# Side-chain changes in an antibody Fv directed at the hsr-9 BRCT domain

The target was the BRCT domain of *Caenorhabditis elegans* protein hsr-9.

Target sequence: IGKNIFTGKVFMLTSANRSNSASVPSMFKKKNLMNFITQNGGIVTEQLNSFQERYSNYEPLLISDTYYRTHKYLAALARGVPCVNNTWLQACGEQGKCVDYTDYVL

Starting Fv, numbered sequentially along each chain: VH: EVQLQESGPSLVKPSQTLSLTCSVTGDSVTNNFWNWIRKFPGNKLEYMGYIDSDGDTDYNPSLKSRISITRDTSKNQYYLQLNSVTTEDTATYYCARERLLIGMDYWGQGTTLTVSS VL: DVLMTQTPLSLPVSLGDQASISCRSSQSLLNFLQLELLEWYLQKPGQSPKLLIYKVSNRFSGVPDRFSGSGSGTDFTLKISRVEAEDLGVYYCFQSVGESETFGAGTKLELK

This is the structural model for those sequences.
């Protein structure tokens, strides 16, 4: 394949508390998604200010496992960063390309 | 030159709590992933869990009721706590740094902890 | 839970021999993310484990080219083309794709 389908994008990941995460398949664990993003040319950051500082020329995305409004989610929203469900990453992997995330926005 | 060093007691009694420290130099515990691994007599390795750059943890399910991994970013240290130990917890304990896509590239020297009455 | 089965558990060799160590996972390590996070570690006597191979076949920095990893899905192999004295120790495979990260039981590479 060889495509860097996430080139030019910077990601932050958040998840629900551990009890809810226990029902999520292992491939949706935060570290596994971070490995996928990084292998495909994306940048992963844990620092929200990096979106507007170090990576200001990149397209920012927050990846969430859902339905819980975490502090990261709310902070990303305040910065105008799209909050996208982690199933979008599954779709990208299955199709081998960066699919449009609009239908996955939370 | 990333270096990790485990420290803590070498002897703990059954039913007590095991507590170990990993001191890190050459990198910050707010980067990368910070793991605990142990080696039992007979050379079996067991992955115990990690704390990530964000302070989130993930634990081996077999230990989940007893394990806690924490950190102190001001001291650049992270910690292992294992509750209600038995003689089966006797092992050499290692801390290790992990980078995405690479694996555990730097390990501490290991510290042997014996659980005995 | 992913079980990693290593064979053999003990591998006696002469220096200069080719050595081959097998690691088999109870579930495929290839998932929809197209990641096979299969690593090999060597622990020499009196030392901490050291990373040799990551993502099945990539040699870690400083690892001699006599070490090679291969495989896919459930079957993985570490080969040493010409064993040297510094290669003796216990080799472990490790996966971090499944629900819990797991090591194989180890293969002791030792002189005959």
């Amino acid at each position: 394949i060889g495509k860097n389908i996430f080139t030019g994008k910077v990601f932050m990941l958040t998840s629900a508390n551990r009890s809810n995460s226990a029902s999520v398949p292992s491939m949706f664990k935060k570290k596994n998604l971070m490995n996928f993003i990084t292998q495909n040319g994306g940048i992963v950051t844990e620092q929200l200010n990096s979106f507007q500082e170090r990576y200001s020329n990149y397209e920012p995305l927050l990846i969430s496992d859902t339905y819980y409004r975490t502090h990261k989610y709310l902070a990303a929203l305040a910065r105008g960063v799209p909050c996208v469900n982690n199933t979008w990453l599954q779709a990208c992997g299955e199709q081998g390309k960066c699919v449009d995330y609009t239908d996955y926005v939370l | 030159e990333v270096q990790l060093q485990e420290s803590g007691p070498s002897l703990v009694k059954p039913s007590q709590t095991l507590s170990l420290t990993c001191s890190v130099t050459g990198d910050s515990v707010t980067n990368n992933f910070w793991n605990w691994i142990r080696k039992f007599p007979g050379n079996k390795l067991e992955y115990m869990g990690y704390i990530d750059s964000d302070g989130d943890t993930d634990y081996n399910p077999s230990l989940k009721s007893r394990i806690s991994i924490t950190r102190d970013t001001s001291k650049n240290q992270y910690y292992l706590q294992l509750n209600s130990v038995t003689t089966e917890d006797t092992a050499t304990y290692y801390c290790a740094r992990e980078r995405l896509l690479i694996g555990m590239d730097y390990w501490g020297q290991g510290t042997t902890l014996t659980v005995s009455s | 839970d992913v079980l990693m089965t290593q064979t053999p558990l003990s591998l006696p060799v002469s220096l200069g021999d080719q050595a081959s160590i097998s690691c088999r996972s109870s579930q495929s390590l290839l998932n929809f993310l197209q990641l096979e996070l299969l690593e090999w570690y060597l622990q020499k006597p009196g030392q901490s484990p050291k990373l040799l191979i990551y993502k099945v076949s990539n040699r870690f920095s400083g690892v001699p080219d006599r070490f090679s990893g291969s495989g896919s899905g459930t079957d993985f192999t570490l080969k040493i083309s010409r064993v040297e004295a510094e290669d003796l120790g216990v080799y472990y495979c490790f996966q971090s794709v499944g629900e819990s990260e797991t090591f194989g039981a180890g293969t002791k590479l030792e002189l005959k």

All structures and binding outcomes reported here were computed, not measured.

## The CDR-H1 and CDR-H3 loops

The first candidate carried serine in place of heavy-chain Val29. Predicted affinity improved, and it became the baseline. Neither residue made steady contact with the target, so the effect was probably indirect. Nearby, heavy-chain Asn31 gained packing against target Met34 and hydrogen bonds to target Val44 and Glu46.

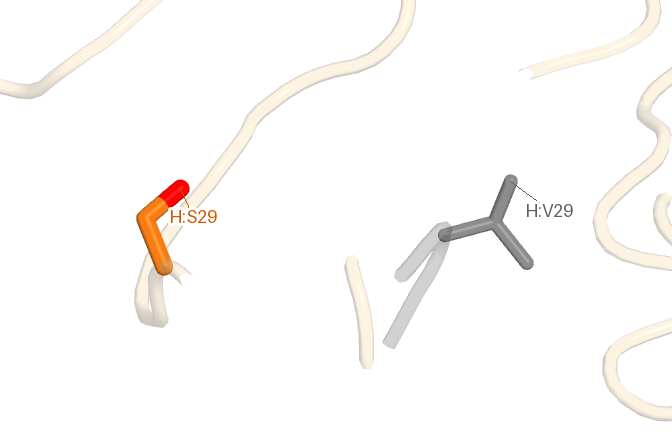
Serine in place of heavy-chain Val29, with the old binder overlaid on the new pose (old side chain gray, new orange; target residues, blue in other close-ups, are too distant to appear). These views use one predicted model apiece and draw its polar contacts as dashes; only those that persist from model to model count as bonds in the text.

Isoleucine and arginine in place of heavy-chain Leu100 and Leu101, with valine in place of light-chain Leu37, greatly weakened predicted affinity. Ile100 kept the leucine's contacts, but Arg101 lost packing against target Asn35 and Gln39, and light-chain Leu35 also parted from Gln39. Poorer coverage of this target helix may have contributed.

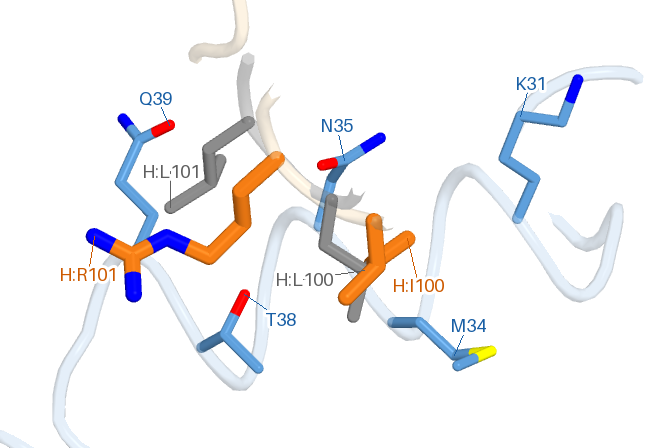
Isoleucine and arginine in place of heavy-chain Leu100 and Leu101, beside target Met34, Asn35, Thr38 and Gln39.

With glutamine and isoleucine in place of heavy-chain Asn32 and Leu101, the binder was predicted to grip about as well, and the baseline stood. Gln32 gave up only a marginal contact with target Glu46. Ile101, aliphatic like leucine, preserved the backbone hydrogen bond to target Asn35 and the packing against Asn35, Thr38 and Gln39.

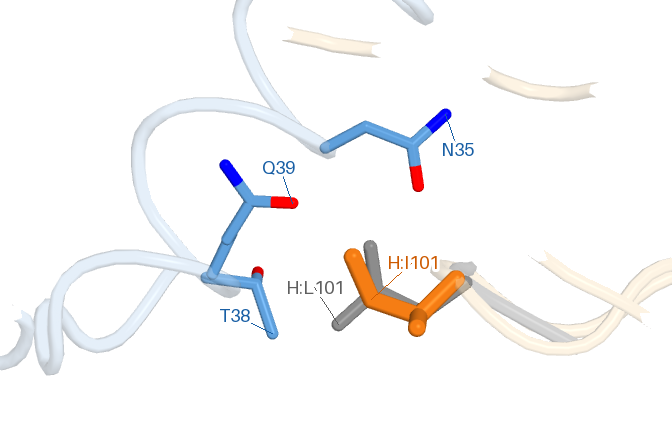
Isoleucine in place of heavy-chain Leu101, beside target Asn35, Thr38 and Gln39.

## The target's lysines and adjoining helix

Computed affinity with glutamate in place of heavy-chain Asp58 and asparagine in place of light-chain Leu35 turned out far lower. The longer acid lost the salt bridge to target Lys29 despite keeping its charge. The polar asparagine only grazed target Asn35 and Gln39, where leucine had packed. Either loss could have been responsible.

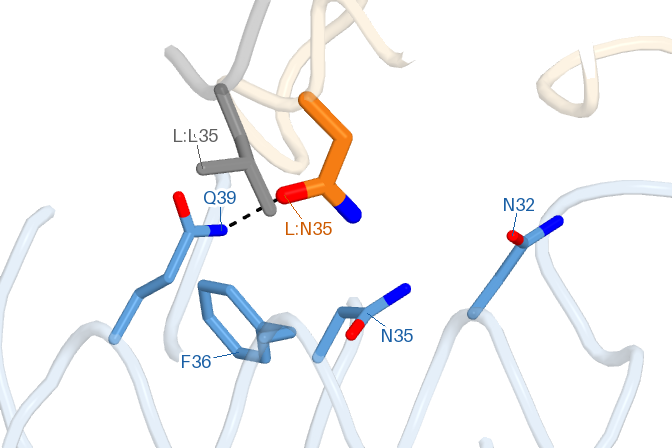
Asparagine in place of light-chain Leu35, near target Asn32, Asn35, Phe36 and Gln39.

With valine, histidine and asparagine in place of heavy-chain Asn31, Ser53 and Glu98, modelled affinity stayed about where it was, and the changes were not kept. Val31 and His53 traded hydrogen bonds for packing along target Val44 to Glu46. Asn98 lost the salt bridge to target Lys31, suggesting that this bridge was dispensable or its loss was offset.

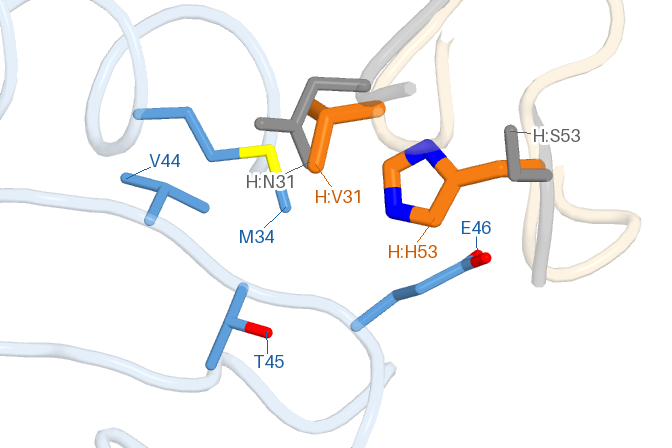
Valine and histidine in place of heavy-chain Asn31 and Ser53, with target Met34, Val44, Thr45 and Glu46.

The next candidate had glycine and phenylalanine in place of heavy-chain Ser53 and Leu100. Predicted affinity worsened sharply. Glycine removed a hydrogen bond to target Glu46, and heavy-chain Asn31 lost its contacts. Phe100 kept target Met34 and Asn35 and also reached Thr38. A looser CDR-H2 or an ill-fitting ring may have outweighed that extra packing.

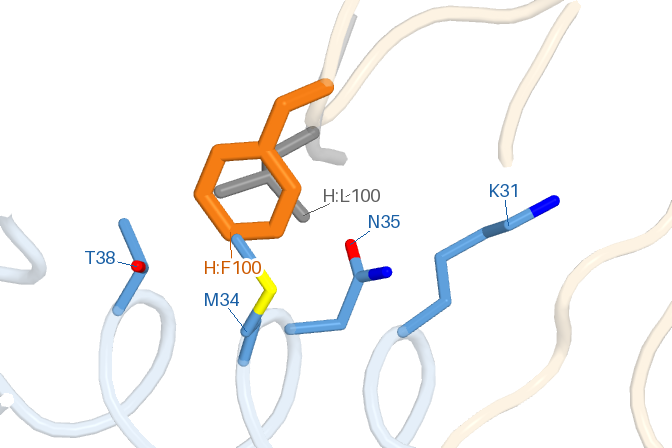
Phenylalanine in place of heavy-chain Leu100, beside target Lys31, Met34, Asn35 and Thr38.

Tyrosine in place of heavy-chain Asp56, with threonine in place of light-chain Leu35, weakened predicted affinity. The neutral ring rested against target Lys30 but could not reproduce the aspartate's salt bridge. The shorter threonine lost target Asn35 and scarcely reached Gln39. Both charge pairing and helix coverage appeared to suffer.

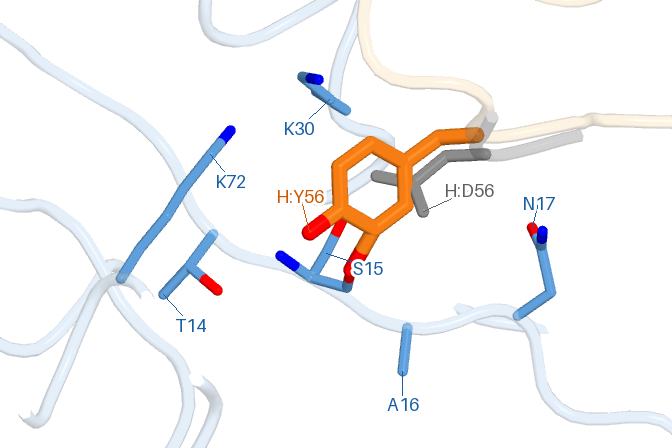
Tyrosine in place of heavy-chain Asp56, near target Lys30, Lys72 and Thr14 to Asn17.

With proline and valine in place of heavy-chain Ser53 and Leu101, and aspartate in place of light-chain Glu99, the modelled grip was about the same, so the baseline remained. Pro53 packed against target Glu46, Val101 still covered target Thr38 and Gln39, and Asp99 hydrogen-bonded to the backbone of target Ser26. Heavy-chain Asn31 again lost its contacts, perhaps balanced this time by new light-chain contacts with target Asn32.

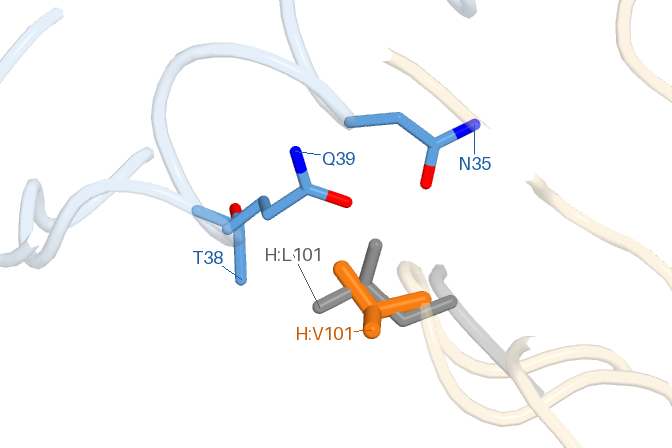
Valine in place of heavy-chain Leu101, beside target Asn35, Thr38 and Gln39.

## The surface around target Glu46

Predicted affinity with glutamate and asparagine in place of heavy-chain Thr30 and Ser53 turned out higher, and this candidate became the baseline. Thr30 had only brushed target Glu46, whereas Glu30 hydrogen-bonded to that residue's backbone and to target Thr45, and packed against Gln47. Asn53 kept a hydrogen bond to target Glu46 and added packing. These gains apparently outweighed having heavy-chain Glu30 and Asp54 near the like charge of Glu46.

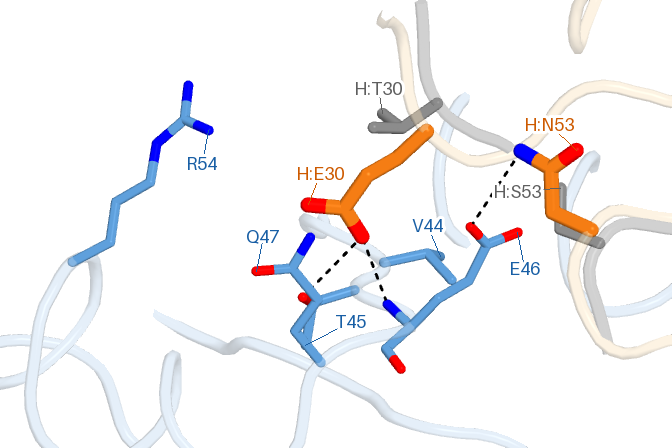
Glutamate and asparagine in place of heavy-chain Thr30 and Ser53, with target Val44 to Gln47 and Arg54.

With glycine and alanine in place of heavy-chain Phe33 and Asn53, and tyrosine in place of light-chain Leu35, computed affinity fell steeply. Glycine removed the ring that had lain against target Lys31 and Met34, and alanine lost the hydrogen bond to target Glu46. Despite its size, tyrosine only skimmed the helix that leucine had covered. A new salt bridge from heavy-chain Glu30 to target Arg54 evidently did not compensate.

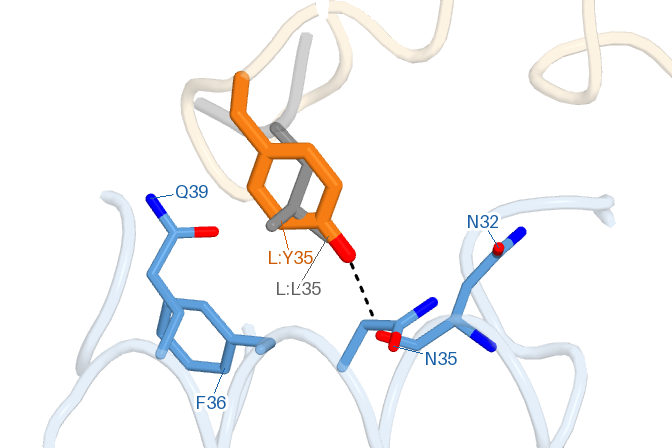
Tyrosine in place of light-chain Leu35, near target Asn32, Asn35, Phe36 and Gln39.

## The light-chain loops and CDR-H2

Another candidate carried methionine and valine in place of light-chain Leu33 and Gly98. Predicted affinity was roughly maintained, and neither change was adopted. Met33 kept target Asn32 and Phe36 and added Met27, while Val98 made no lasting contact. Possibly offsetting the gain, light-chain Leu35 parted from target Phe36, and light-chain Glu99 lost its backbone hydrogen bond to target Lys29.

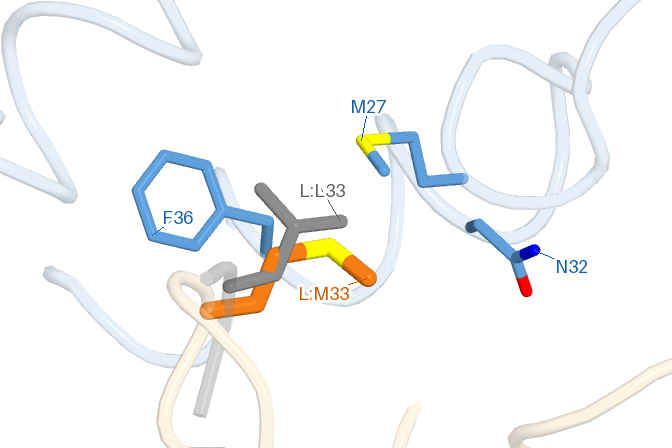
Methionine in place of light-chain Leu33, beside target Met27, Asn32 and Phe36.

Isoleucine in place of heavy-chain Thr57 left modelled affinity essentially as it was, and the baseline stood. Neither side chain engaged the target steadily, and the accompanying shifts in light-chain contacts appeared to have little net effect.

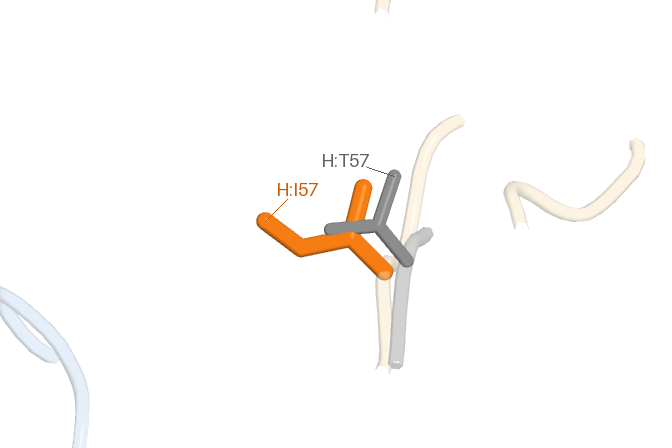
Isoleucine in place of heavy-chain Thr57, with no target residue near enough to draw.

With glutamate in place of heavy-chain Asp54, and valine and tyrosine in place of light-chain Leu29 and Leu33, the binder was predicted to grip better and became the baseline. The leucine at position 33 had touched target Asn32 and Phe36. Tyrosine instead lay against target Met27, Leu33, Phe36 and Gly93 and hydrogen-bonded to the Met27 backbone, a plausible match for a nonpolar patch with a polar edge. Glu54 kept the salt bridges to target Lys30 and Lys72 and added packing against Glu46, while position 29 remained out of contact. No change was tested alone.

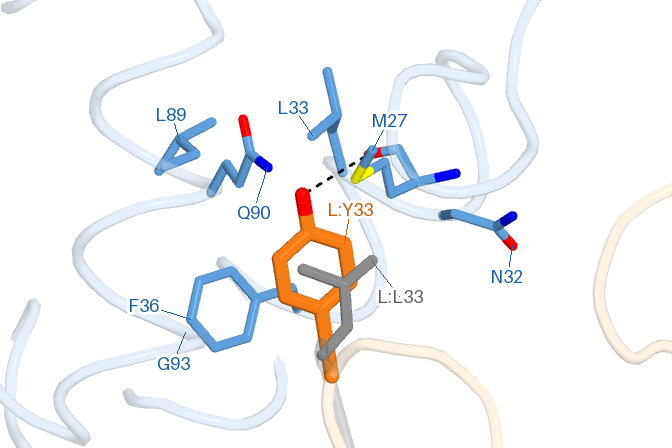
Tyrosine in place of light-chain Leu33, among target Met27, Leu33, Phe36 and Gly93.

Computed affinity with arginine and glycine in place of heavy-chain Glu54 and Tyr59, and phenylalanine in place of light-chain Tyr33, turned out lower. Arg54 hydrogen-bonded to the backbone of target Leu13 but set a positive charge beside target Lys30 and Lys72, where salt bridges had been. Phenylalanine kept the tyrosine's packing without its hydrogen bond, and position 59 had no steady contact before or after. Charge repulsion and the missing hydroxyl were both plausible causes.

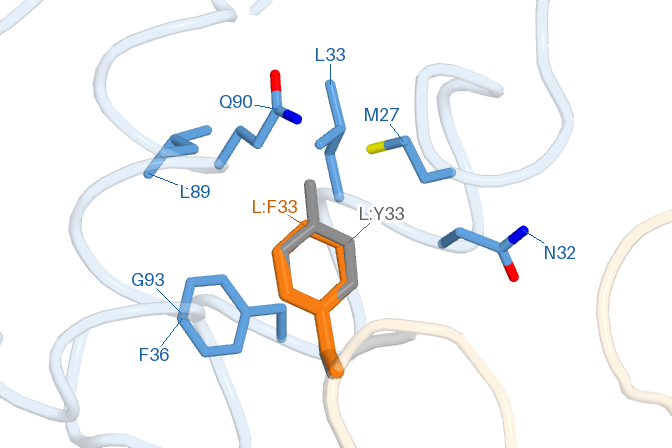
Phenylalanine in place of light-chain Tyr33, among target Met27, Leu33, Phe36 and Gly93.

With glutamate in place of heavy-chain Phe33, and tyrosine and serine in place of light-chain Lys55 and Gly98, predicted affinity fell far below the baseline. Glu33 lost the ring's packing against target Lys31 and Met34, and heavy-chain Tyr50 also left Lys31. Tyr55 exchanged a hydrogen bond to target Gln39 for one to Asn35, while position 98 stayed peripheral. The loss of aromatic packing was a likely contributor, though it was not isolated.

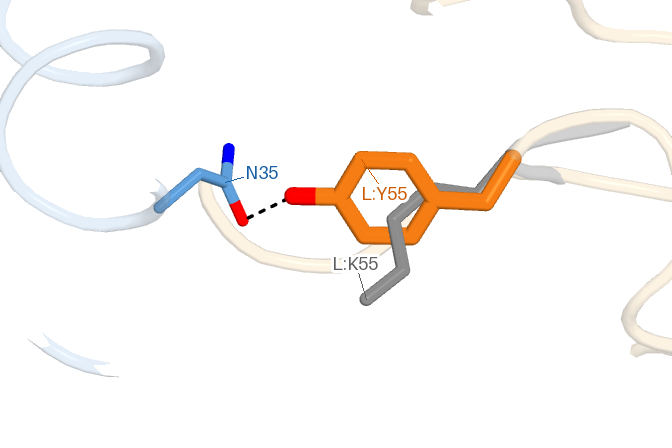
Tyrosine in place of light-chain Lys55, beside target Asn35, with the old binder overlaid on the new pose.

## The interface as a whole

The best design carried serine, glutamate, asparagine and glutamate in place of heavy-chain Val29, Thr30, Ser53 and Asp54, with valine and tyrosine in place of light-chain Leu29 and Leu33. Its predicted binding was far better than that of the starting Fv, and its interface was modelled with confidence.

Final sequence: VH: EVQLQESGPSLVKPSQTLSLTCSVTGDSSENNFWNWIRKFPGNKLEYMGYIDNEGDTDYNPSLKSRISITRDTSKNQYYLQLNSVTTEDTATYYCARERLLIGMDYWGQGTTLTVSS VL: DVLMTQTPLSLPVSLGDQASISCRSSQSVLNFYQLELLEWYLQKPGQSPKLLIYKVSNRFSGVPDRFSGSGSGTDFTLKISRVEAEDLGVYYCFQSVGESETFGAGTKLELK

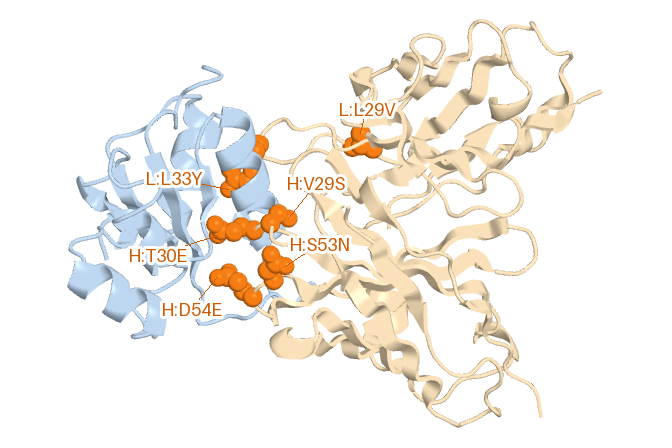
The final complex, with the target pale blue, the binder pale orange and side chains that differ from the start as orange spheres.

Because most changes came in groups, the preferences at single positions were inferences. The predictions favored acids at heavy-chain positions 52, 54, 56 and 58, facing target Lys29, Lys30 and Lys72. They also favored hydrogen-bonding side chains at heavy-chain positions 30 and 53, near target Thr45 and Glu46, with serine at position 29 outside the contact surface.

Along the target helix, the preferred packing came from heavy-chain Phe33 and Leu100, an aliphatic residue at heavy-chain position 101, and light-chain Leu35. Tyrosine at light-chain position 33 offered both a ring and a hydroxyl to the patch around target Met27 and Phe36.

The predictions argued against combinations that broke the CDR-H2 salt bridges, put arginine at heavy-chain position 54 or 101, shrank heavy-chain position 53 to glycine or alanine, or replaced heavy-chain Phe33, heavy-chain Leu100 or light-chain Leu35.